Nanobody binding to a Promicromonospora polyketide cyclase/dehydrase/lipid transport protein

The target is a polyketide cyclase/dehydrase/lipid transport protein from Promicromonospora: MFVLESVWRPAAPTAQVWSVLADPRFTWPDWWPGLTAGAIHGVVGPDGLAAPGTWTQLRVRSPLGYALRFRLDLTETTAPSDGVPGRARMDVTGDLEGRADVTVSDGAPSSAEVRLLWQVTPRPPWFRAAATLAPAPLAWAHSHVMRAGERGLTAHLSPAPPA

The starting nanobody, numbered sequentially along its chain: QVQLVETGGGLVQPGGSLRLSCAASGFTFNNAPMGWARQVPGKGLEWVSYIINGSFTVYQSSVKGRFTISRDNAKSTVYLQMNSLKPEDTAVYYCARDYDDDDDFDFDPSLVYWGQGTQVTVSS

Predicted complex (target, then binder):
């Protein structure tokens, strides 16, 4: 099992970051290089954001030249409020099996902290073998994908440049 | 449909060499991760070597330094060069590939496409 944690620090307020991540239309491929989505089933909660029962199919292209396909099912979500972090939990099924946890909390002024925790086991036999034989390159590939996500989200949340 | 055809097995003396080939068809080869596994008599299936994109390779510790995996994308072929062969390398060797179709999310992620296998026998 891989336990992989990433911390992103986008220069945007917690609520704005949360609204992008929890968009029921699942807009992650718009700003996260190497991600494409298959079917999307958005459930809209009372706050207009994704609610439990939301799921999406994802394809993630690895810098090592393979692609992983998996489904995320949103099972728990609590929007951020009054200094309390936003939290979401997703079940992961497909080429990866396990769960993903996202926490969005206040960072520096006008900034947020996004903590992503993946606790997953690869299901394809070749990938399980690669994980045993070469865990460090696979961990590096994960970090590469996650850093690309941080850069993409940060750019997506940035104001338009002056004309 | 995915098709994998192994060739190059045979009988060889200890210390000898063999080169296995796996001709692949029915999928986009250039980005497909490919591997070799072996079925040792009386034991389960074990991975031997894996190649990702031609530059990233992994080997089981028992074969590292003796075996070399490579690919030729123009020929849709993956190779396993086996040098310094030992009796414990005796096995049926299988070429293997995970299914990867950009349009298919209903695919069983545990599904592996296997070739028919090729027998390697290392005997004094």
């Amino acid at each position: 099992m891989f336990v992989l944690e990433s911390v992103w620090r986008p220069a945007a307020p917690t609520a704005q970051v949360w609204s992008v991540l929890a968009d029921p239309r699942f807009t992650w491929p718009d700003w996260w290089p190497g991600l494409t989505a298959g079917a999307i089933h958005g459930v809209v909660g009372p706050d207009g954001l994704a609610a439990p029962g939301t799921w999406t199919q994802l394809r993630v292209r690895s810098p090592l030249g393979y692609a992983l396909r998996f489904r995320l099912d949103l099972t728990e979500t609590t929007a951020p409020s009054d200094g309390v972090p936003g939290r979401a939990r997703m079940d992961v099924t497909g080429d990866l099996e396990g769960r993903a946890d996202v926490t969005v909390s206040d960072g520096a002024p006008s900034s947020a902290e996004v903590r992503l925790l993946w606790q997953v086991t690869p299901r394809p036999p070749w990938f399980r073998a690669a994980a045993t034989l070469a865990p460090a390159p696979l961990a590096w590939a994960h970090s590469h994908v996650m850093r690309a996500g941080e850069r993409g989200l940060t750019a997506h949340l940035s104001p338009a440049p002056p004309a | 449909q995915v098709q994998l055809v192994e060739t190059g097995g045979g009988l060889v003396q200890p210390g000898g060499s063999l080169r296995l080939s796996c001709a692949a068809s029915g999928f986009t080869f250039n980005n497909a991760p490919m591997g070799w596994a072996r079925q040792v008599p009386g034991k389960g299936l074990e991975w031997v070597s894996y190649i990702i994109n031609g530059s990233f390779t992994v080997y089981q510790s028992s074969v590292k330094g003796r075996f070399t995996i490579s690919r030729d994308n123009a020929k849709s072929t993956v190779y396993l060069q086996m040098n310094s062969l030992k009796p414990e390398d005796t096995a049926v060797y299988y070429c293997a590939r995970d299914y990867d179709d950009d349009d298919d999310f209903d695919f069983d992620p545990s599904l592996v496409y296997w070739g028919q296998g090729t027998q390697v026998t290392v005997s004094s």

None of these binders has been made or assayed; all structures and binding effects are predictions.

Trial 1. The mutant with N to T at position 53 and D to Y at position 100 should bind more avidly than the starting design. In CDR2, T53 keeps the hydrogen bond to the backbone of target L64 and adds contact with G65. In CDR3, Y100 lies against target R69, which the aspartate only grazes. Either gain in packing could help, and both mutations enter the working design.

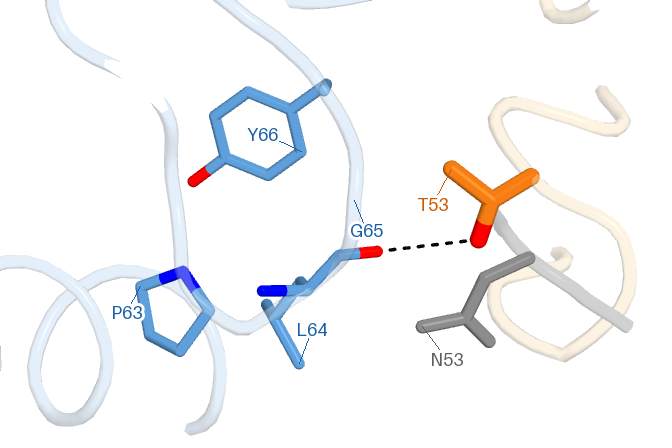
N to T at position 53 near target L64, G65 and Y66, with the old side chain gray, the new one orange and the target blue. Only one of the repeated predictions is pictured each time, with dashes for its possible hydrogen bonds; the text goes by what most predictions agree on, which may be fewer bonds.

Trial 2. I'd call D to S at position 104 with F to I at position 107 a predicted loser for binding. In the working design, D104 brushes target R69 and F107 rests against it. The mutant cannot be placed reliably, so its contacts offer no explanation.

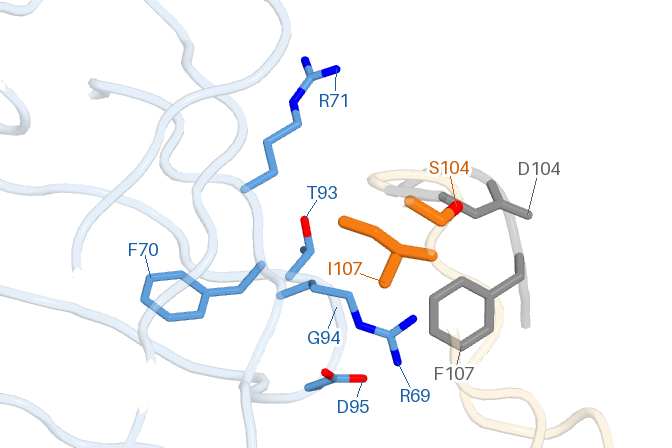
D to S at position 104 and F to I at position 107, near target R69, G94 and D95.

Trial 3. In this binder, Y to Q at position 59, D to L at position 98 and S to N at position 110 are predicted to reduce binding sharply. No dependable complex emerges. Binder Y59 and S110 are peripheral, but D98 hydrogen-bonds to the backbone of target W126. A leucine side chain cannot do that, making it a plausible culprit.

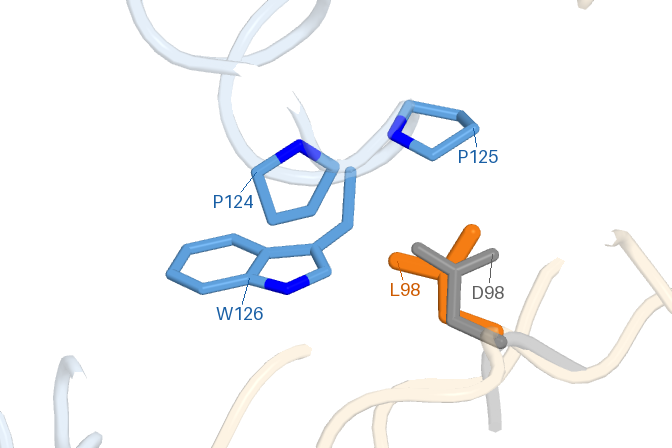
D to L at position 98, overlaid on the earlier pose beside target P124, P125 and W126.

Trial 4. The complex bearing T to S at position 53, F to T at position 107 and P to G at position 109 is predicted to be much looser than the working design's. Its geometry is uncertain. Binder P109 normally sits against target G94, R123 and P124, and glycine may cost both packing and loop rigidity, though its effect is not isolated.

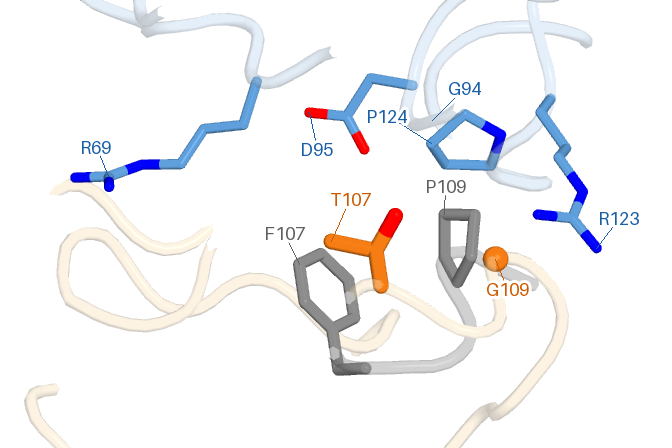
F to T at position 107 and P to G at position 109, near target R69, G94 and R123.

Trial 5. Computationally, the binder carrying F to Q at position 105 and P to A at position 109 binds far less favorably than the working design. It finds no clear orientation. The F105 ring covers target G38, Q57, L58, R59 and R69, a strand surface that flexible, polar glutamine may suit poorly. Losing the proline could also contribute.

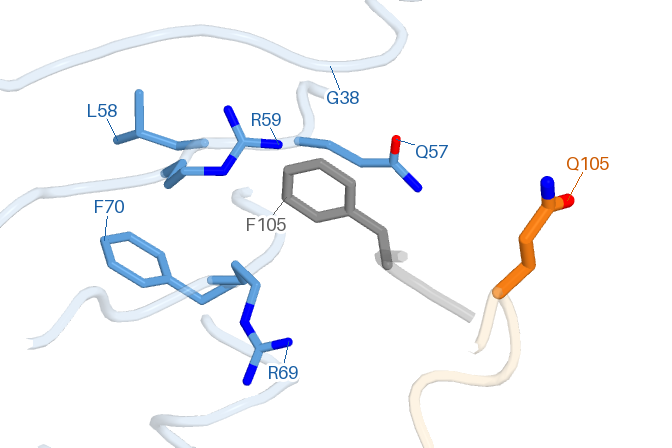
F to Q at position 105, overlaid on the earlier pose beside target G38, Q57 and R59.

Trial 6. The mutant with F to Q at position 105 and V to L at position 112 should, by prediction, bind far less avidly. Its placement is unresolved. Removal of the ring is again suspect, although a larger side chain might also crowd target P125, which V112 touches.

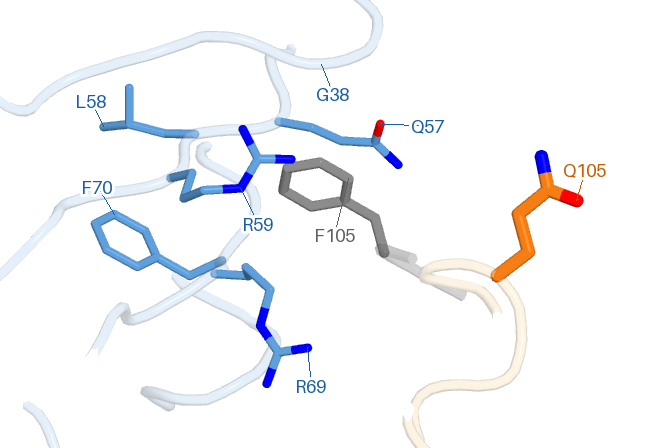
F to Q at position 105, superimposed on the earlier pose near target L58, R59 and R69.

Trial 7. I'd call Y to D at position 50 a heavy loser for predicted binding. Binder Y50 nestles against target P125, W126 and A129. The mutant yields no trustworthy structure, but a short, charged side chain is probably a poor substitute for a ring on this nonpolar patch.

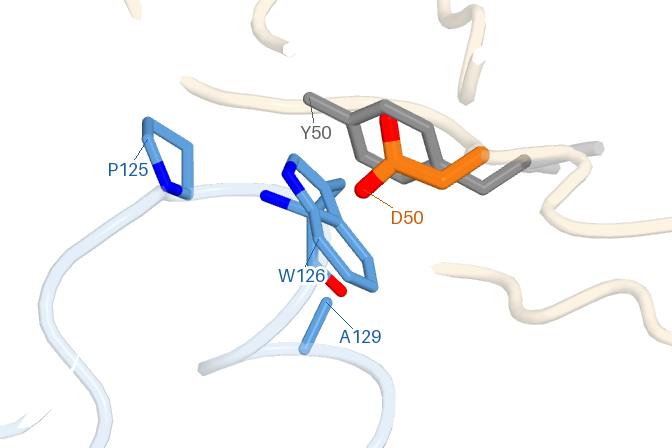
Y to D at position 50, near target P125, W126 and A129.

Trial 8. In this binder, T to Y at position 53, F to Y at position 105 and P to R at position 109 are expected to reduce binding greatly. Each enlarges a residue already touching the target, near its L64, R59 and R123 respectively. Crowding or repulsion between arginines is possible, but there is no reliable complex to inspect.

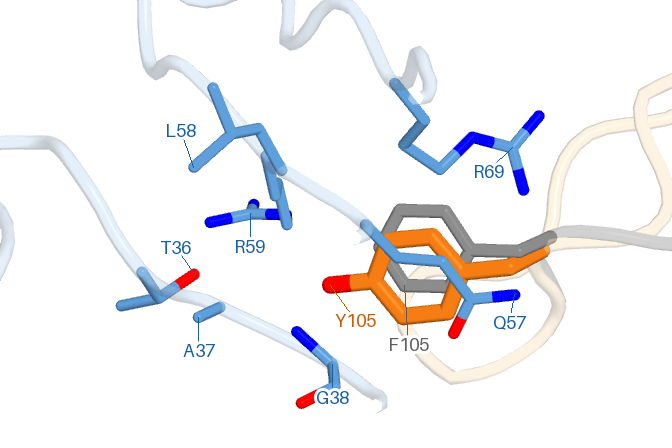
F to Y at position 105, near target G38, Q57, R59 and R69.

Trial 9. The complex bearing only F to T at position 107 is predicted to be much tighter. Position 107 gives up steady contact with target R69, while binder D102 gains a salt bridge to that arginine and binder P109 reaches target D95. Perhaps the small, polar threonine lets the loop settle better. This mutation joins the working design, and the loss in trial 4 now points to its companions.

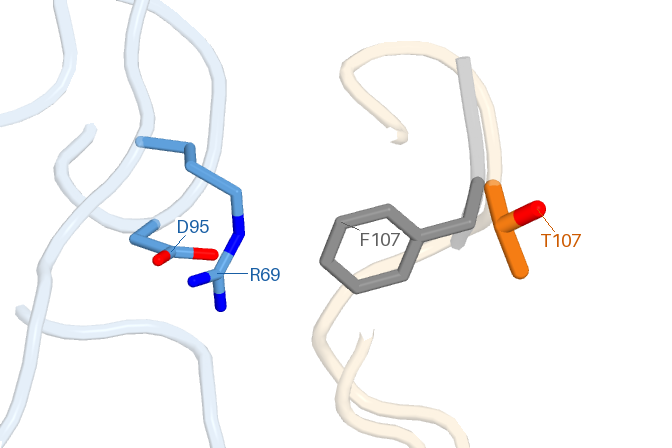
F to T at position 107, near target R69 and D95.

Trial 10. Computationally, the binder carrying D to Y at position 103, D to S at position 104 and S to Y at position 110 binds far less favorably. Y110 gains a hydrogen bond to target D95, but binder positions 102, 103 and 108 lose salt bridges to target R69, R59 and R123 respectively. Stripping negative charge from this loop appears costly.

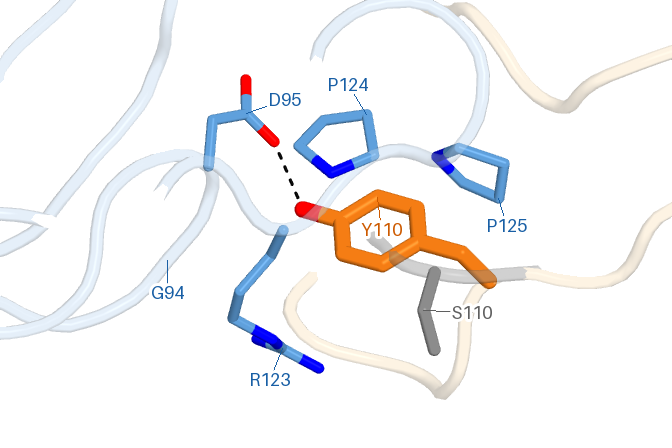
S to Y at position 110, near target D95, R123, P124 and P125.

Trial 11. The mutant with P to I at position 33, D to E at position 102 and S to Y at position 110 is expected to bind less avidly. The binder shifts, with I33 still against target W126 and Y110 hydrogen-bonded to target D95. However, E102 lacks the salt bridge to target R69, and D98 loses its packing against target W126. These losses may outweigh the gains.

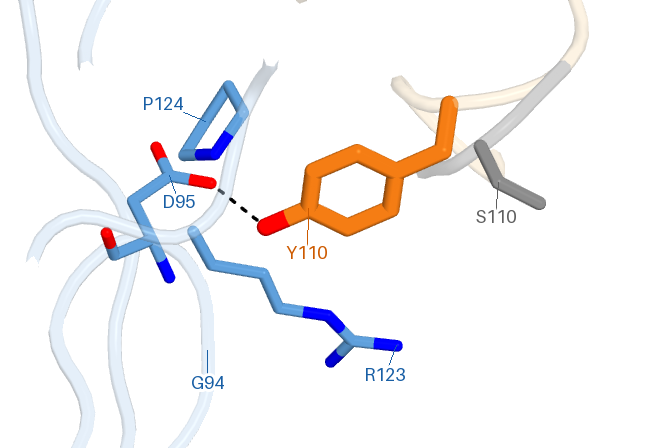
S to Y at position 110 near target D95 and R123, with the old binder overlaid on the new pose.

Trial 12. I'd call D to S at position 104, on its own, a major loser for predicted binding. The aspartate only skims target R69, and S104 even gains a backbone hydrogen bond to it, yet binder D102 loses its salt bridge there. The charge at 104 may matter through longer-range attraction or loop shape, which could also help explain trials 2 and 10.

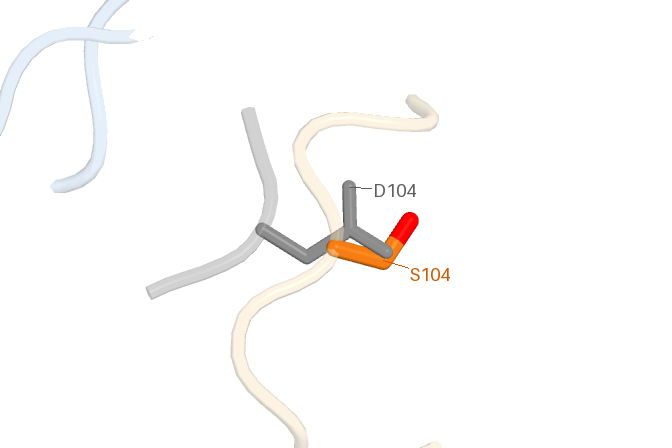
D to S at position 104, with the old binder overlaid on the new pose and no target residue close enough to draw.

Trial 13. In this binder, P to N at position 109 reduces computed binding severely. The proline fits against target G94, D95 and R123, whereas the mutant has no well-defined placement. Glycine, alanine and arginine here also accompany large losses, suggesting that the proline ring holds CDR3 in a useful shape.

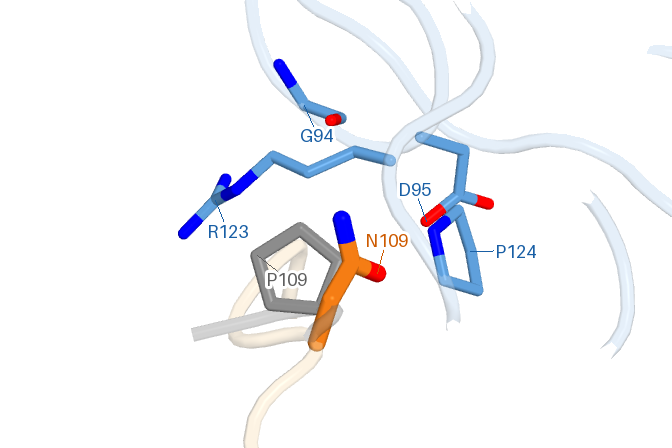
P to N at position 109, near target G94, D95 and R123.

Trial 14. The complex bearing T to D at position 53, D to N at position 98 and D to Q at position 104 is predicted to be far looser. Its structure is too uncertain to assign blame. The mutations put a charge beside target L64, alter the hydrogen-bond partner of target W126 and again remove the acid at binder position 104.

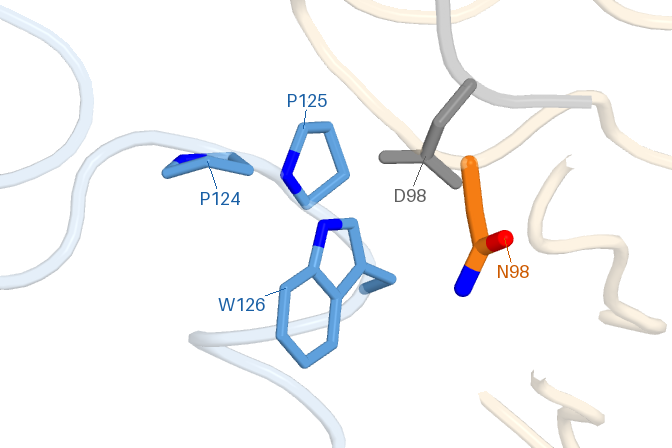
D to N at position 98, overlaid on the earlier pose beside target P125 and W126.

Trial 15. Computationally, the binder carrying P to I at position 33 and S to Y at position 110 binds comparably to the working design, which stays unchanged. I33 keeps contact with target W126. Y110 adds hydrogen bonds to target G94 and D95, perhaps offset by the loss of the bond from binder D98 to target W126. Trial 11 differs only by E102, so glutamate seems unhelpful in that setting.

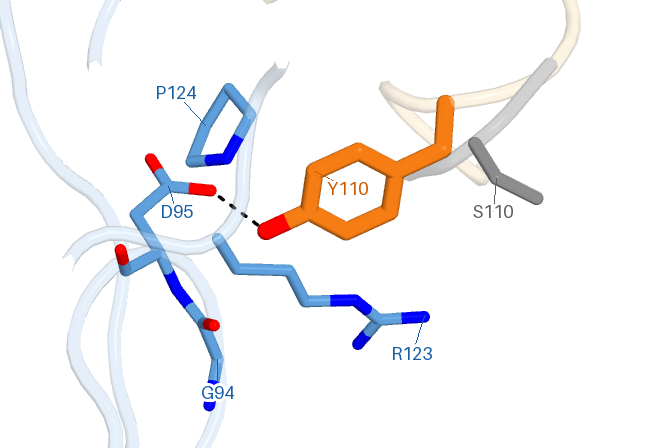
S to Y at position 110 near target G94 and D95, with the old binder superimposed on the new pose.

Trial 16. The mutant with S to R at position 55, D to E at position 102 and S to Y at position 110 is expected to bind more avidly. R55 reaches target L64, where serine makes no lasting contact, and E102 forms a salt bridge with target R61 instead of R69. Y110 hydrogen-bonds to target G94 and D95 and lies along R123 to P125. No mutation can take sole credit, and all three enter the working design.

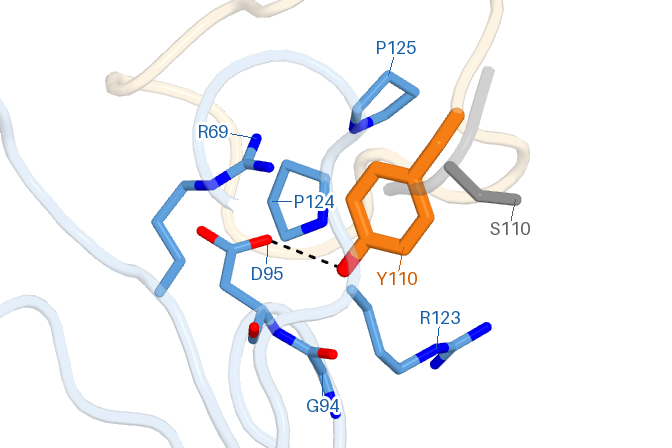
S to Y at position 110, near target G94, D95 and R123 to P125.

Trial 17. I'd call F to Y at position 56, D to T at position 106 and Y to F at position 110 a badly losing combination for predicted binding. Y56 keeps the same neighbors, and T106 loses only a glancing contact with target Q57. F110 still lies along target R123 to P125, but the hydrogen bonds to G94 and D95 disappear, as does the salt bridge from binder D108 to target R123. The missing hydroxyl is a likely contributor, as is the lost charge.

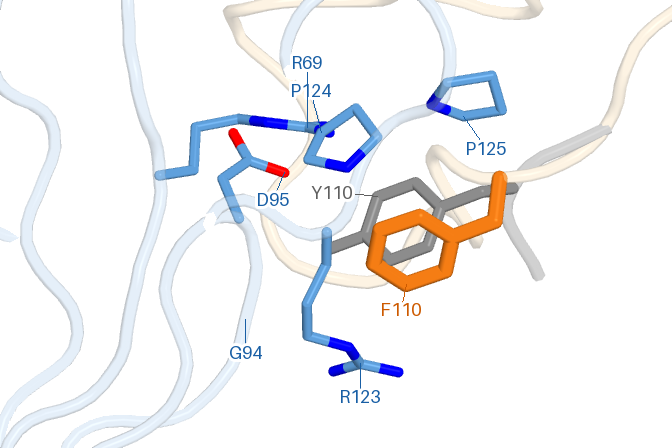
Y to F at position 110, near target G94, D95 and R123 to P125.

Trial 18. In this binder, P to N at position 33, I to W at position 52 and F to Q at position 105 are predicted to reduce binding steeply. No convincing arrangement is found. P33 and I52 both touch target W126, where added polarity or bulk may fit poorly, and the F105 ring is once more absent.

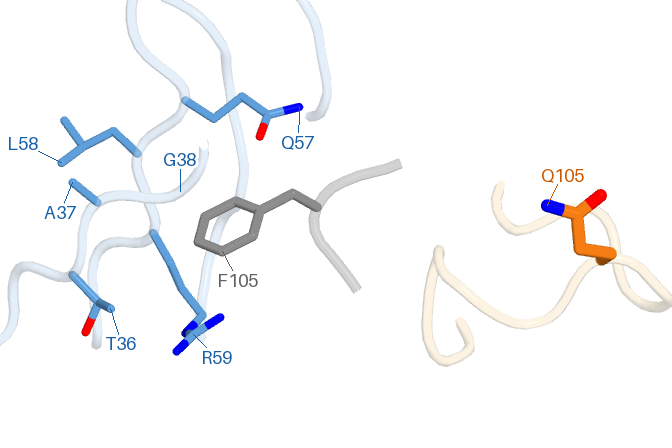
F to Q at position 105, overlaid on the earlier pose beside target A37, G38 and Q57 to R59.

The best design comes from trial 16, carries T53, R55, Y100, E102, T107 and Y110, and is predicted to bind far better than the start: QVQLVETGGGLVQPGGSLRLSCAASGFTFNNAPMGWARQVPGKGLEWVSYIITGRFTVYQSSVKGRFTISRDNAKSTVYLQMNSLKPEDTAVYYCARDYYDEDDFDTDPYLVYWGQGTQVTVSS

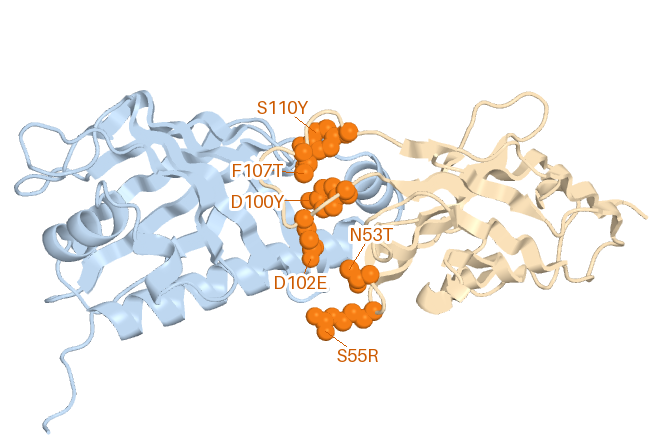
The final complex, with the target pale blue, the binder pale orange and side chains that differ from the start as orange spheres.

The predictions favor aromatic and nonpolar cover for this target: binder Y50 against target W126 and A129, F105 across the target's strands, and F56 against target L64, Y66, P137 and L138. Of these, only Y50 is probed alone. They also favor hydrogen-bonding side chains, with binder T53 and D98 meeting the target backbone, and Y100 and Y110 combining ring packing with bonds to target D95.

In CDR3, the predictions favor acidic residues facing the target's arginines, especially D104, along with a small threonine at 107 and proline at 109, probably for loop shape. They argue against placing an acid at 50, putting glutamine at 105, replacing the proline at 109 or trading away the loop's negative charge for extra contacts.